# Mutating a nanobody against a Bacteroidota cytoplasmic protein

The target is a cytoplasmic protein from Bacteroidota.

Target sequence: MNPDILKEIITTPMPYGKYKGVMIADLPSHYLEWFSTQGFPKGKLGMLLATTFEIKTNGLQEIIDNLKSLVVSD

Starting nanobody, numbered sequentially along the chain: QLQLVESGGGLVQPGGSLRLSCEASGFTVGSAVMAWYRQAPGKQRELVAFIFTNGITLYADSVKGRFTISRDNAKNTVYLQMNSLRPEDTAIYYCAKVEPGSGGKADYYWGKGTPVTVSS

Predicted complex (target, then binder):
Amino acid sequence: MNPDILKEIITTPMPYGKYKGVMIADLPSHYLEWFSTQGFPKGKLGMLLATTFEIKTNGLQEIIDNLKSLVVSD
Amino acid sequence: QLQLVESGGGLVQPGGSLRLSCEASGFTVGSAVMAWYRQAPGKQRELVAFIFTNGITLYADSVKGRFTISRDNAKNTVYLQMNSLRPEDTAIYYCAKVEPGSGGKADYYWGKGTPVTVSS
């Protein structure tokens, strides 16, 4: 079964850098863009960052917003 | 010219399974975000699943654990495996290619749709 990557991007904080502690889904587009030009980190963090970047660049922010709404109502 | 052709829909009893196919032409499915949406009569089209270029998949909560999106790049085809079907899954299912659009919103290129009816 595929892990729920959507929940991970809204619940996983950035572990380092200028935006340490900010949930990956909330990272600014320019910060994600910087990773896209330098290379995403290896492993799970890179997968979460790259997926979030692809969501935002394709104009799919509503997916993130809907998930946050469901989590808040829990 | 871009084209998406869905197939595999039909009538099925609750608890049954169907596999939908979406054959693409004019682009490579692995190079784009691909999606399945569905629209029941009288309702707005709603997300079912995405498959991203890196292979990550995302599902609407209503279908998680029951539906699986996948792709076969050699056949240029995206699939939706639907298991444990329920009457509320009754809808026309649409394959879509997703691209960046105007104003930071996605643009969608839709297929014609394939109807699925889940009924006793």

Nothing here is measured in a lab: every structure and every effect is a computational prediction.

## 1. Val33Thr

Val33, in the binder's CDR1, rests against target Glu54. Introducing Val33Thr keeps predicted affinity about the same, so valine stays. The new hydroxyl hydrogen-bonds to target Glu54 and Asn58, but these bonds may only repay the cost of taking polar groups out of water.

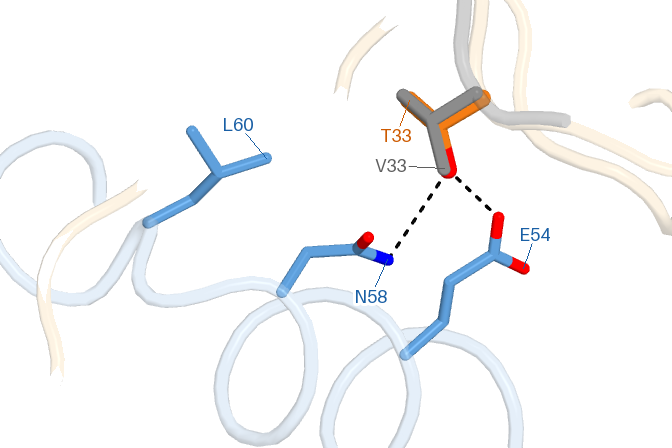
Val33Thr, with the old side chain gray, the new one orange, and target Glu54, Asn58 and Leu60 blue. Only one of the repeated predictions is pictured each time, with dashes for its possible hydrogen bonds; the discussion ignores those that don't recur across predictions.

## 2. Val98Leu/Gly104Tyr

In CDR3, Val98 packs against target Leu60, and Gly104 grazes target Gly59. Introducing Val98Leu/Gly104Tyr decreases predicted affinity relative to the starting design. No reliable binding pose emerges. Both mutations add bulk, which may crowd the loop, though neither can be singled out.

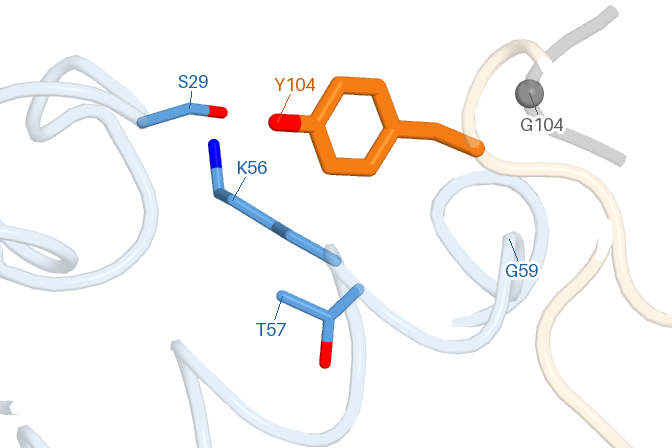
Gly104Tyr, laid onto the earlier design's pose, near target Lys56, Thr57 and Gly59.

## 3. Phe50Trp/Ile56Arg

Both CDR2 residues meet hydrophobic side chains: Phe50 touches target Leu60 and Ile63, and Ile56 touches target Ile5 and Met47. The variant's modelled affinity sinks far below that of the best design so far. Its placement on the target becomes uncertain. Tryptophan may be too large here, or arginine's charge may be poorly accommodated among nonpolar neighbors.

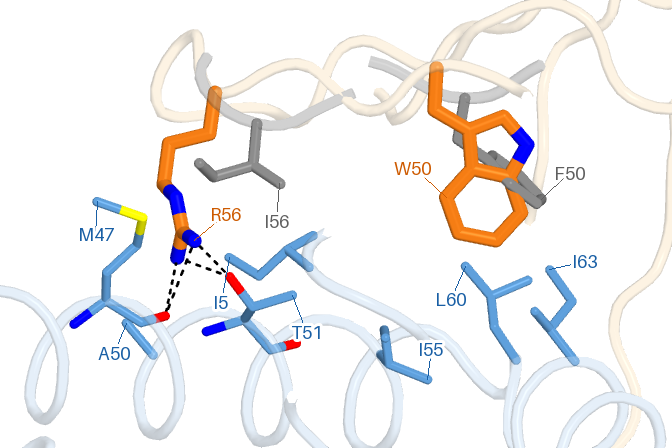
Phe50Trp/Ile56Arg with target Ile5, Met47, Leu60 and Ile63.

## 4. Thr53Gln/Val98Gln

Thr53 in CDR2 hydrogen-bonds to target Glu54 through both backbone and side chain, while Val98 covers target Leu60. When Thr53Gln/Val98Gln is evaluated for binding, the prediction is strongly unfavorable. There is no dependable pose to inspect. Glutamine could overshoot the short bond to the glutamate, or be too polar for the leucine.

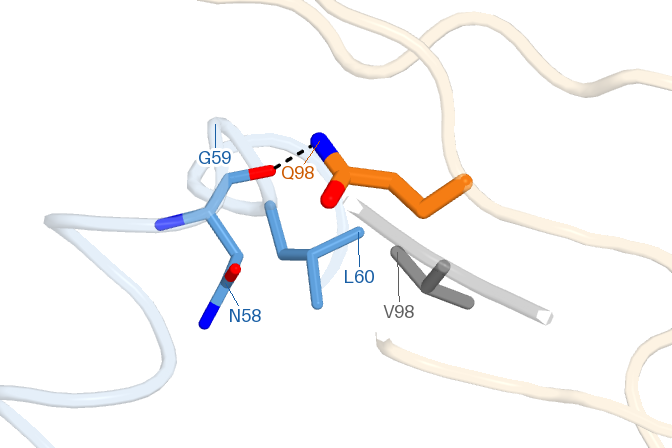
Val98Gln beside target Asn58, Gly59 and Leu60.

## 5. Ile56Val/Glu99Asn

Binder Ile56 lies against target Ile5 and Met47, and Glu99 in CDR3 only brushes target Asn58. Introducing Ile56Val/Glu99Asn raises predicted affinity, and both mutations are carried forward.

Each new residue keeps the same partners, while binder Val98 gains contact with target Asn58. Trimming a methyl group or removing a charge may help the loops settle, but the contacts do not reveal which matters.

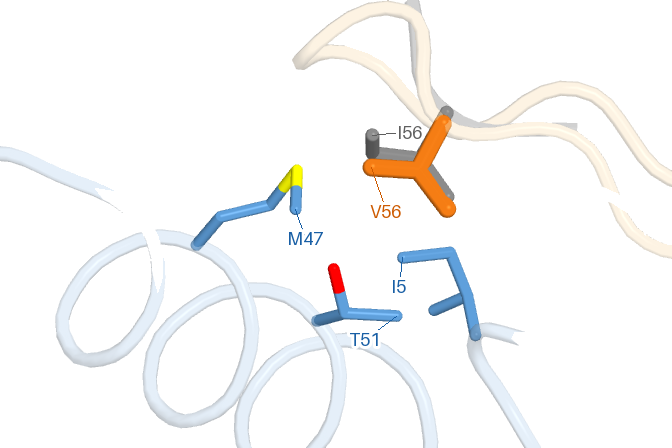
Ile56Val among target Ile5, Met47 and Thr51.

## 6. Gly104Tyr/Ala106Asn

In CDR3, Gly104 skims target Gly59, while Ala106 forms a backbone-to-backbone hydrogen bond with that glycine and touches target Leu60. Introducing Gly104Tyr/Ala106Asn greatly decreases computed affinity. The candidate has no convincing pose. Backbones must approach closely to bond, and either larger side chain could prevent that.

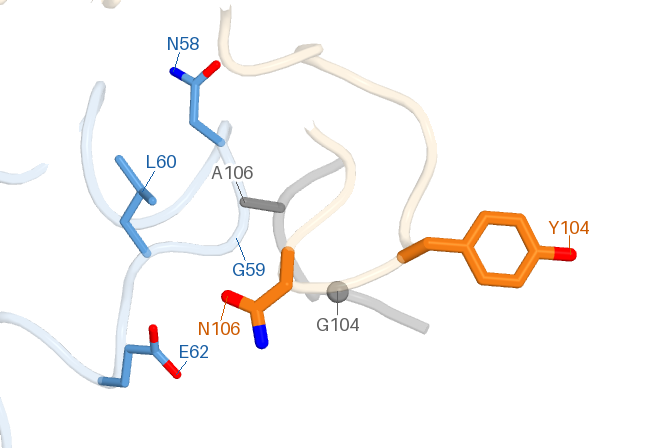
Gly104Tyr/Ala106Asn with target Asn58, Gly59, Leu60 and Glu62.

## 7. Val33Tyr/Phe52Ile

Binder Val33 and Phe52 both lean on target Glu54, and Phe52, in CDR2, also meets target Ile55. The variant's expected affinity falls far below that of the best design so far. Its contacts cannot be assigned with confidence. A ring added in CDR1 may clash, and the ring removed from CDR2 may leave a gap.

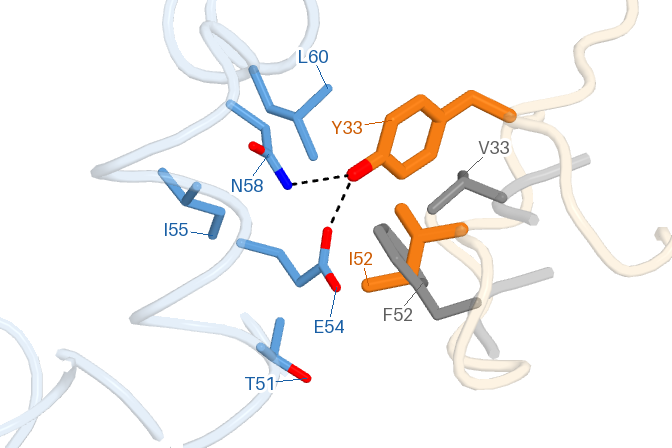
Val33Tyr/Phe52Ile near target Thr51, Glu54, Ile55 and Asn58.

## 8. Ala106Gln

Binder Ala106, with its backbone bond to target Gly59 and its contact with target Leu60, now changes alone. The predicted effect of Ala106Gln on binding is unfavorable. Glutamine makes no lasting contact with the target, and binder Phe52 picks up contact with Leu60. A side-chain change can thus cost a backbone bond, probably by displacing the loop.

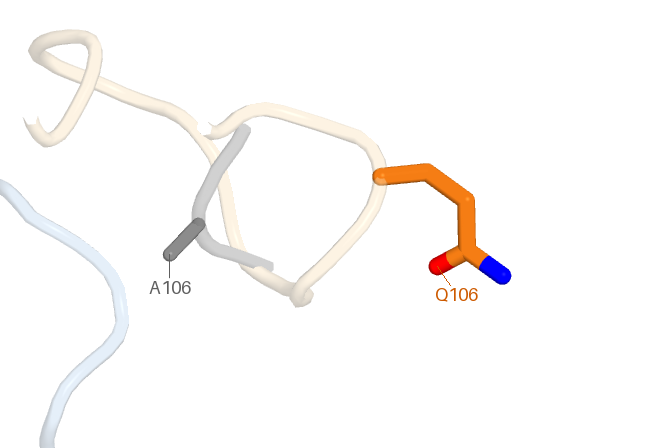
Ala106Gln, with the old binder laid onto the new pose and no target residue close enough to draw.

## 9. Thr53Ser

Binder Thr53 both packs against and hydrogen-bonds to target Glu54. Introducing Thr53Ser keeps modelled affinity roughly level, and threonine is retained. Serine gives up the packing but preserves the backbone and side-chain bonds, while binder Pro100 gains contact with target Asn58. The hydroxyl appears to matter more than the methyl group.

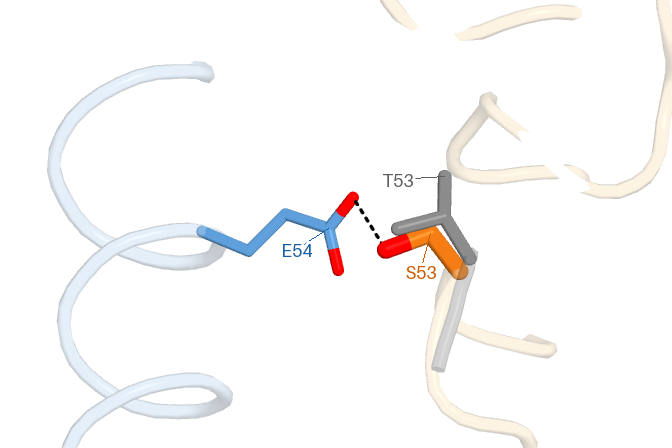
Thr53Ser next to target Glu54.

## 10. Val56Ile/Leu58Gly

In CDR2, Val56 touches target Ile5 and Met47, and Leu58 covers target Leu6 and Ile63. Introducing Val56Ile/Leu58Gly decreases predicted affinity.

The restored isoleucine also reaches target Leu6 and Thr51, but glycine hardly meets Leu6, and binder Phe50 trades target Leu60 for Leu6. The rearranged contacts may fail to replace the missing leucine, although the reversion could also contribute.

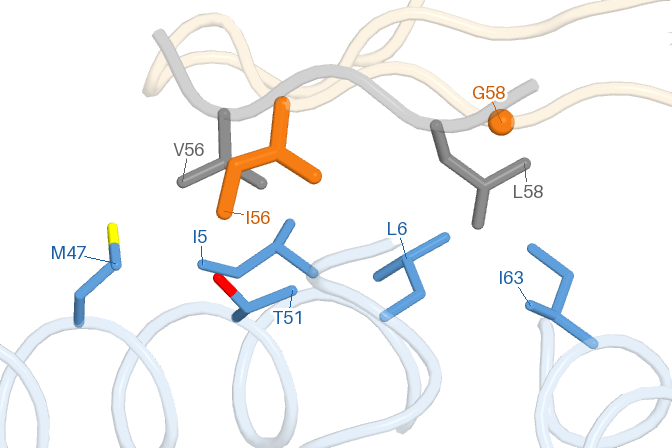
Val56Ile/Leu58Gly with target Ile5, Leu6, Met47, Thr51 and Ile63.

## 11. Leu58Tyr/Ser102Arg

Binder Leu58 sits on target Leu6 and Ile63, whereas Ser102 in CDR3 has no consistent partner. The variant's predicted affinity rises above that of the best design so far, and both mutations are kept.

Tyrosine retains leucine's contacts, extends to target Leu67 and hydrogen-bonds to target Asn66. Arginine finds no stable contact. Fuller coverage of this hydrophobic patch is a plausible cause, though this candidate does not separate the mutations.

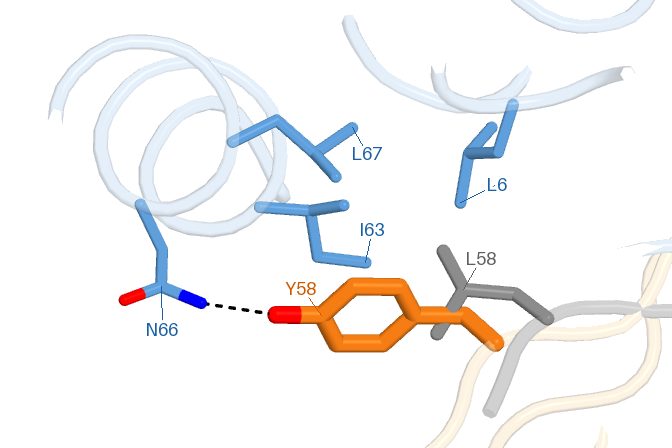
Leu58Tyr beside target Leu6, Ile63, Asn66 and Leu67.

## 12. Val29Phe/Ala106Ser

Val29 in CDR1 has no regular contact with the target. Binder Ala106 now bonds to the backbones of target Asn58 and Gly59 and touches Leu60. For Val29Phe/Ala106Ser, the computed verdict on binding is unfavorable.

Neither new residue holds on to the target. Serine loses alanine's contacts as glutamine does, so polarity may matter as well as size, but an indirect effect of Phe29 remains possible.

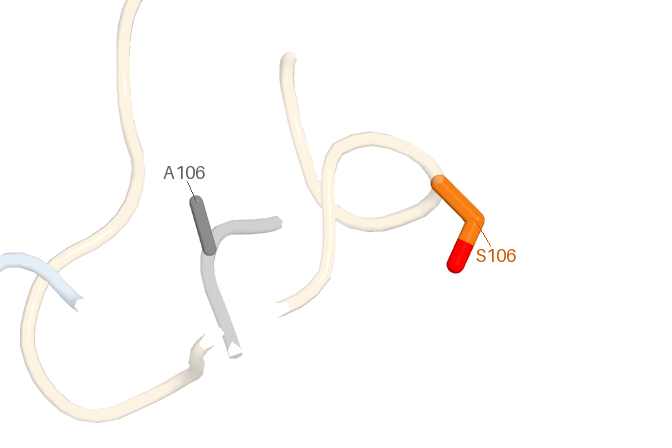
Ala106Ser, with the old binder laid onto the new pose and no target residue near enough to show.

## 13. Asn54Thr

Asn54 in CDR2 hydrogen-bonds to Thr51 on a target helix. Introducing Asn54Thr greatly raises predicted affinity, and the mutation is carried forward.

Threonine keeps a hydrogen bond to that residue and adds packing against target Ala50 and Thr51. Elsewhere, binder Tyr59 meets target Pro3, and binder Val56 leaves target Ile5. The short, branched side chain probably suits this helix because it offers a hydroxyl and a nonpolar surface at close range.

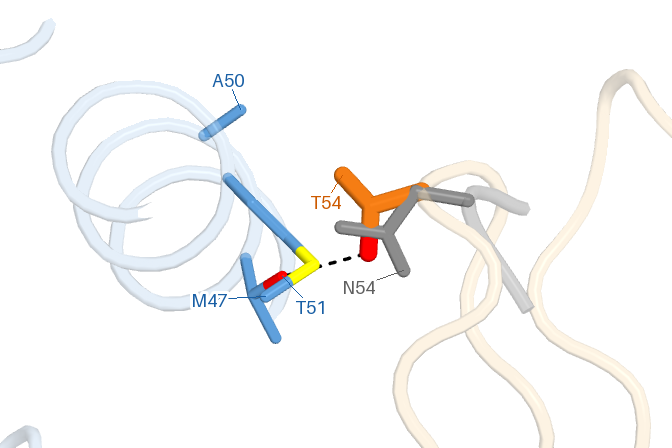
Asn54Thr with target Met47, Ala50 and Thr51.

## 14. Thr53Tyr/Pro100Ser

Binder Thr53 grips target Glu54, while Pro100 in CDR3 lightly touches target Thr57 and Asn58. Introducing Thr53Tyr/Pro100Ser sharply decreases modelled affinity.

Tyrosine keeps the backbone bond and packing but loses the side-chain bond, and binder Thr54 stops packing against target Thr51. Serine remains peripheral. Tyrosine's hydroxyl probably sits too far out to replace threonine's, and losing proline may also loosen CDR3.

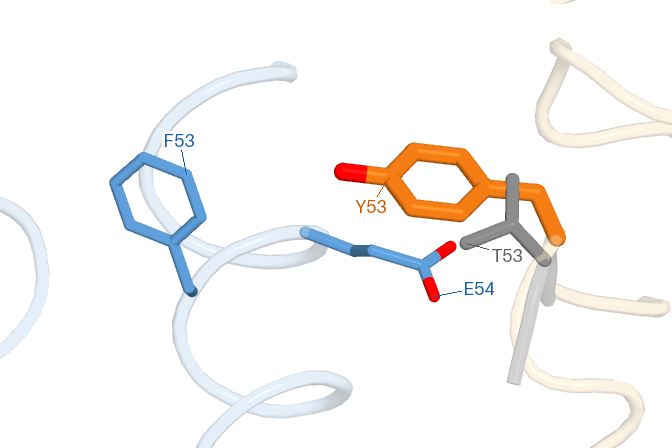
Thr53Tyr near target Phe53 and Glu54.

## 15. Tyr58Leu

Binder Tyr58 spans target Leu6, Ile63 and Leu67, at this stage without its bond to Asn66. The Tyr58Leu variant's computed affinity drops far below that of the best design so far.

Leucine reaches Leu6 and Ile63 but misses Leu67, and binder Phe52 loses contact with Leu6. Because binder Arg102 stays in place, this reversion isolates the value of tyrosine, which likely comes from its longer reach.

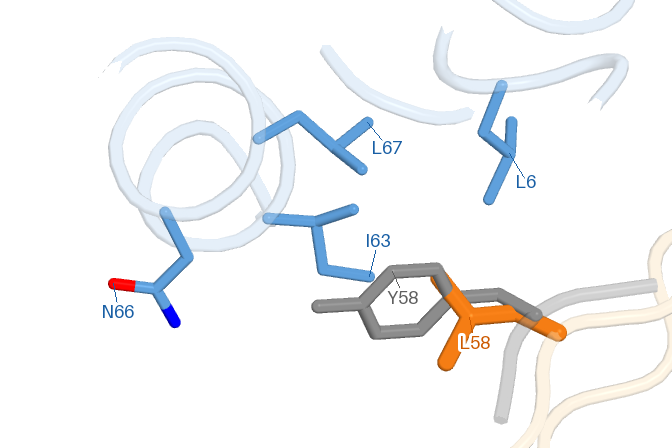
Tyr58Leu among target Leu6, Ile63, Asn66 and Leu67.

## 16. Lys105Tyr

Lys105 in CDR3 makes only glancing contact with target Asn58 and Gly59. Evaluated for binding, Lys105Tyr is predicted to be unfavorable. Tyrosine touches the same residues just as lightly, so the contacts do not explain the decline.

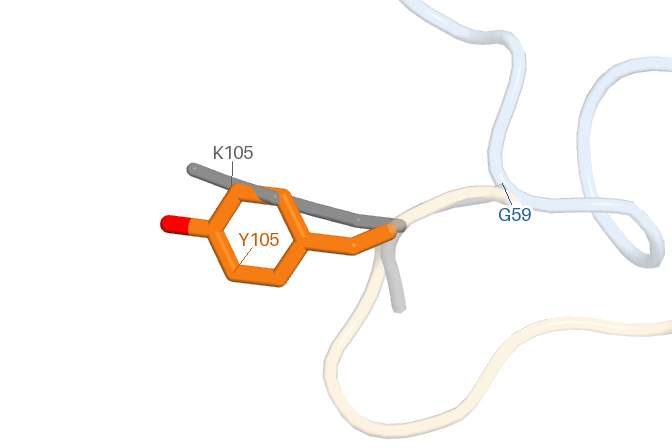
Lys105Tyr beside target Gly59.

## 17. Phe52Leu/Thr54Ser

Binder Phe52 now contacts target Leu6, Thr51, Glu54 and Ile55, and binder Thr54 sits on target Ala50 and Thr51. Introducing Phe52Leu/Thr54Ser lowers predicted affinity by a wide margin.

Leucine retains only Glu54, serine loses threonine's packing and hydrogen bond, and binder Val56 parts from target Met47 and Thr51. Shrinking both side chains seems to loosen CDR2 from the helix, with each mutation's share unknown.

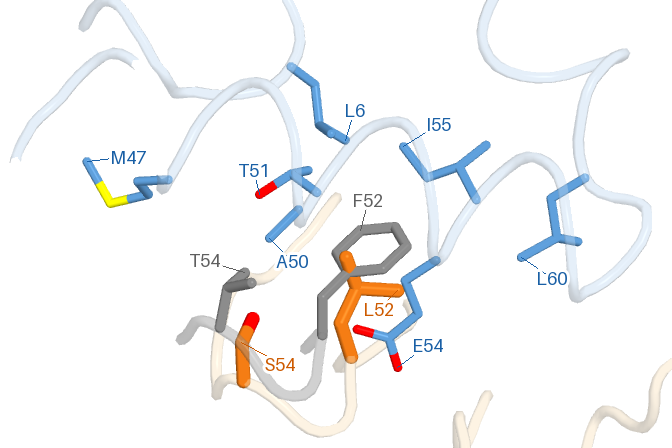
Phe52Leu/Thr54Ser with target Leu6, Ala50, Thr51, Glu54 and Ile55.

## 18. Val56Tyr/Pro100Asn

Binder Val56 nestles among target Leu6, Met47 and Thr51, while Pro100 grazes target Thr57 and Asn58. Introducing Val56Tyr/Pro100Asn greatly decreases expected affinity.

Tyrosine lies against target Ile5, Met47 and Leu48, and asparagine bonds to the backbone of target Thr57, but binder Tyr59 loses target Pro3. New contacts need not mean a better fit: the ring may shift CDR2, or CDR3 may miss proline's rigidity.

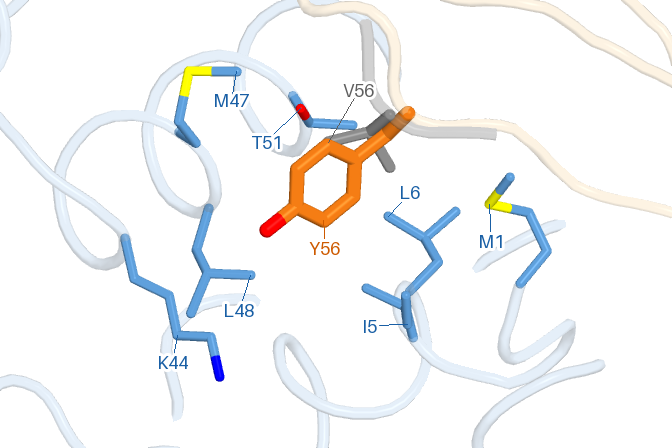
Val56Tyr near target Ile5, Leu6, Met47, Leu48 and Thr51.

## 19. Thr53Arg/Tyr58Leu

Binder Thr53 bonds to target Glu54, and Tyr58 covers target Leu6, Ile63 and Leu67. The variant's predicted affinity sinks far below that of the best design so far.

Arginine keeps the backbone bond, but its side chain forms neither a hydrogen bond nor a salt bridge with Glu54. Leucine again misses Leu67, and binder Lys64 loses its salt bridge to target Asp4. Tyr58Leu is very costly alone, so arginine's own effect is unclear.

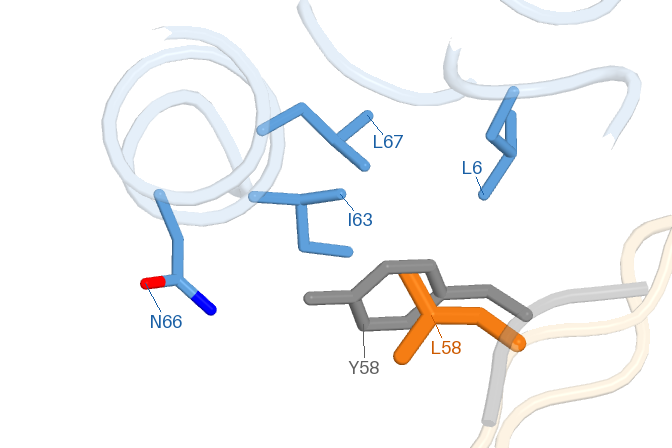
Tyr58Leu with target Leu6, Ile63, Asn66 and Leu67.

## The final design and what the target favors

The best design overall is candidate 13, which carries Asn54Thr/Ile56Val/Leu58Tyr/Glu99Asn/Ser102Arg. Its interface is modelled with confidence, and its predicted affinity is far above that of the starting nanobody.

Final sequence: QLQLVESGGGLVQPGGSLRLSCEASGFTVGSAVMAWYRQAPGKQRELVAFIFTTGVTYYADSVKGRFTISRDNAKNTVYLQMNSLRPEDTAIYYCAKVNPGRGGKADYYWGKGTPVTVSS

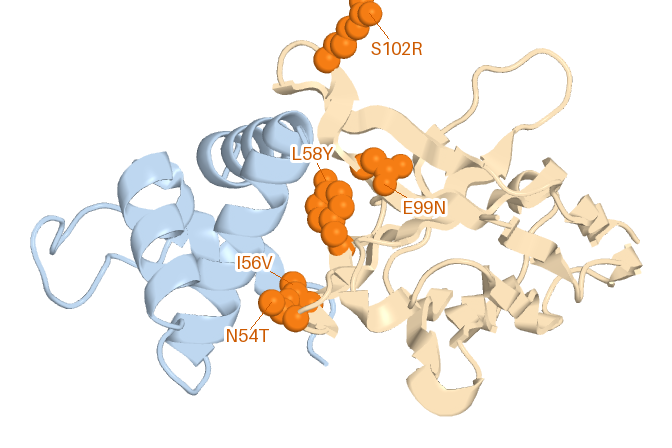
The final complex, with the target pale blue, the binder pale orange and side chains that differ from the start as orange spheres.

The predictions favor an interface carried mainly by CDR2. The clearest preferences are threonine at binder position 54, bonding and packing at target Thr51 and touching Ala50, and tyrosine at binder position 58, spanning target Leu6, Ile63 and Leu67. Binder position 53 suits threonine or serine, whose short side chains bring a hydroxyl to target Glu54. Phenylalanines at binder positions 50 and 52 and a compact valine at 56 supply further hydrophobic packing, although the evidence for them comes from paired mutations.

Outside CDR2, the favored binder keeps Ala106, small and nonpolar, with its backbone bonded to target Asn58 and Gly59. It also keeps Val33 against target Glu54, Val98 against target Leu60, and framework Lys64 paired with target Asp4. Lysine is preferred to tyrosine at binder position 105, for no evident reason.

The predictions argue against shortening binder residue 58 or placing a larger, polar residue at 106. With the caution that paired mutations require, they also discourage shrinking residues 52 and 54 and adding bulk at 33, 50, 53, 56, 98 or 104.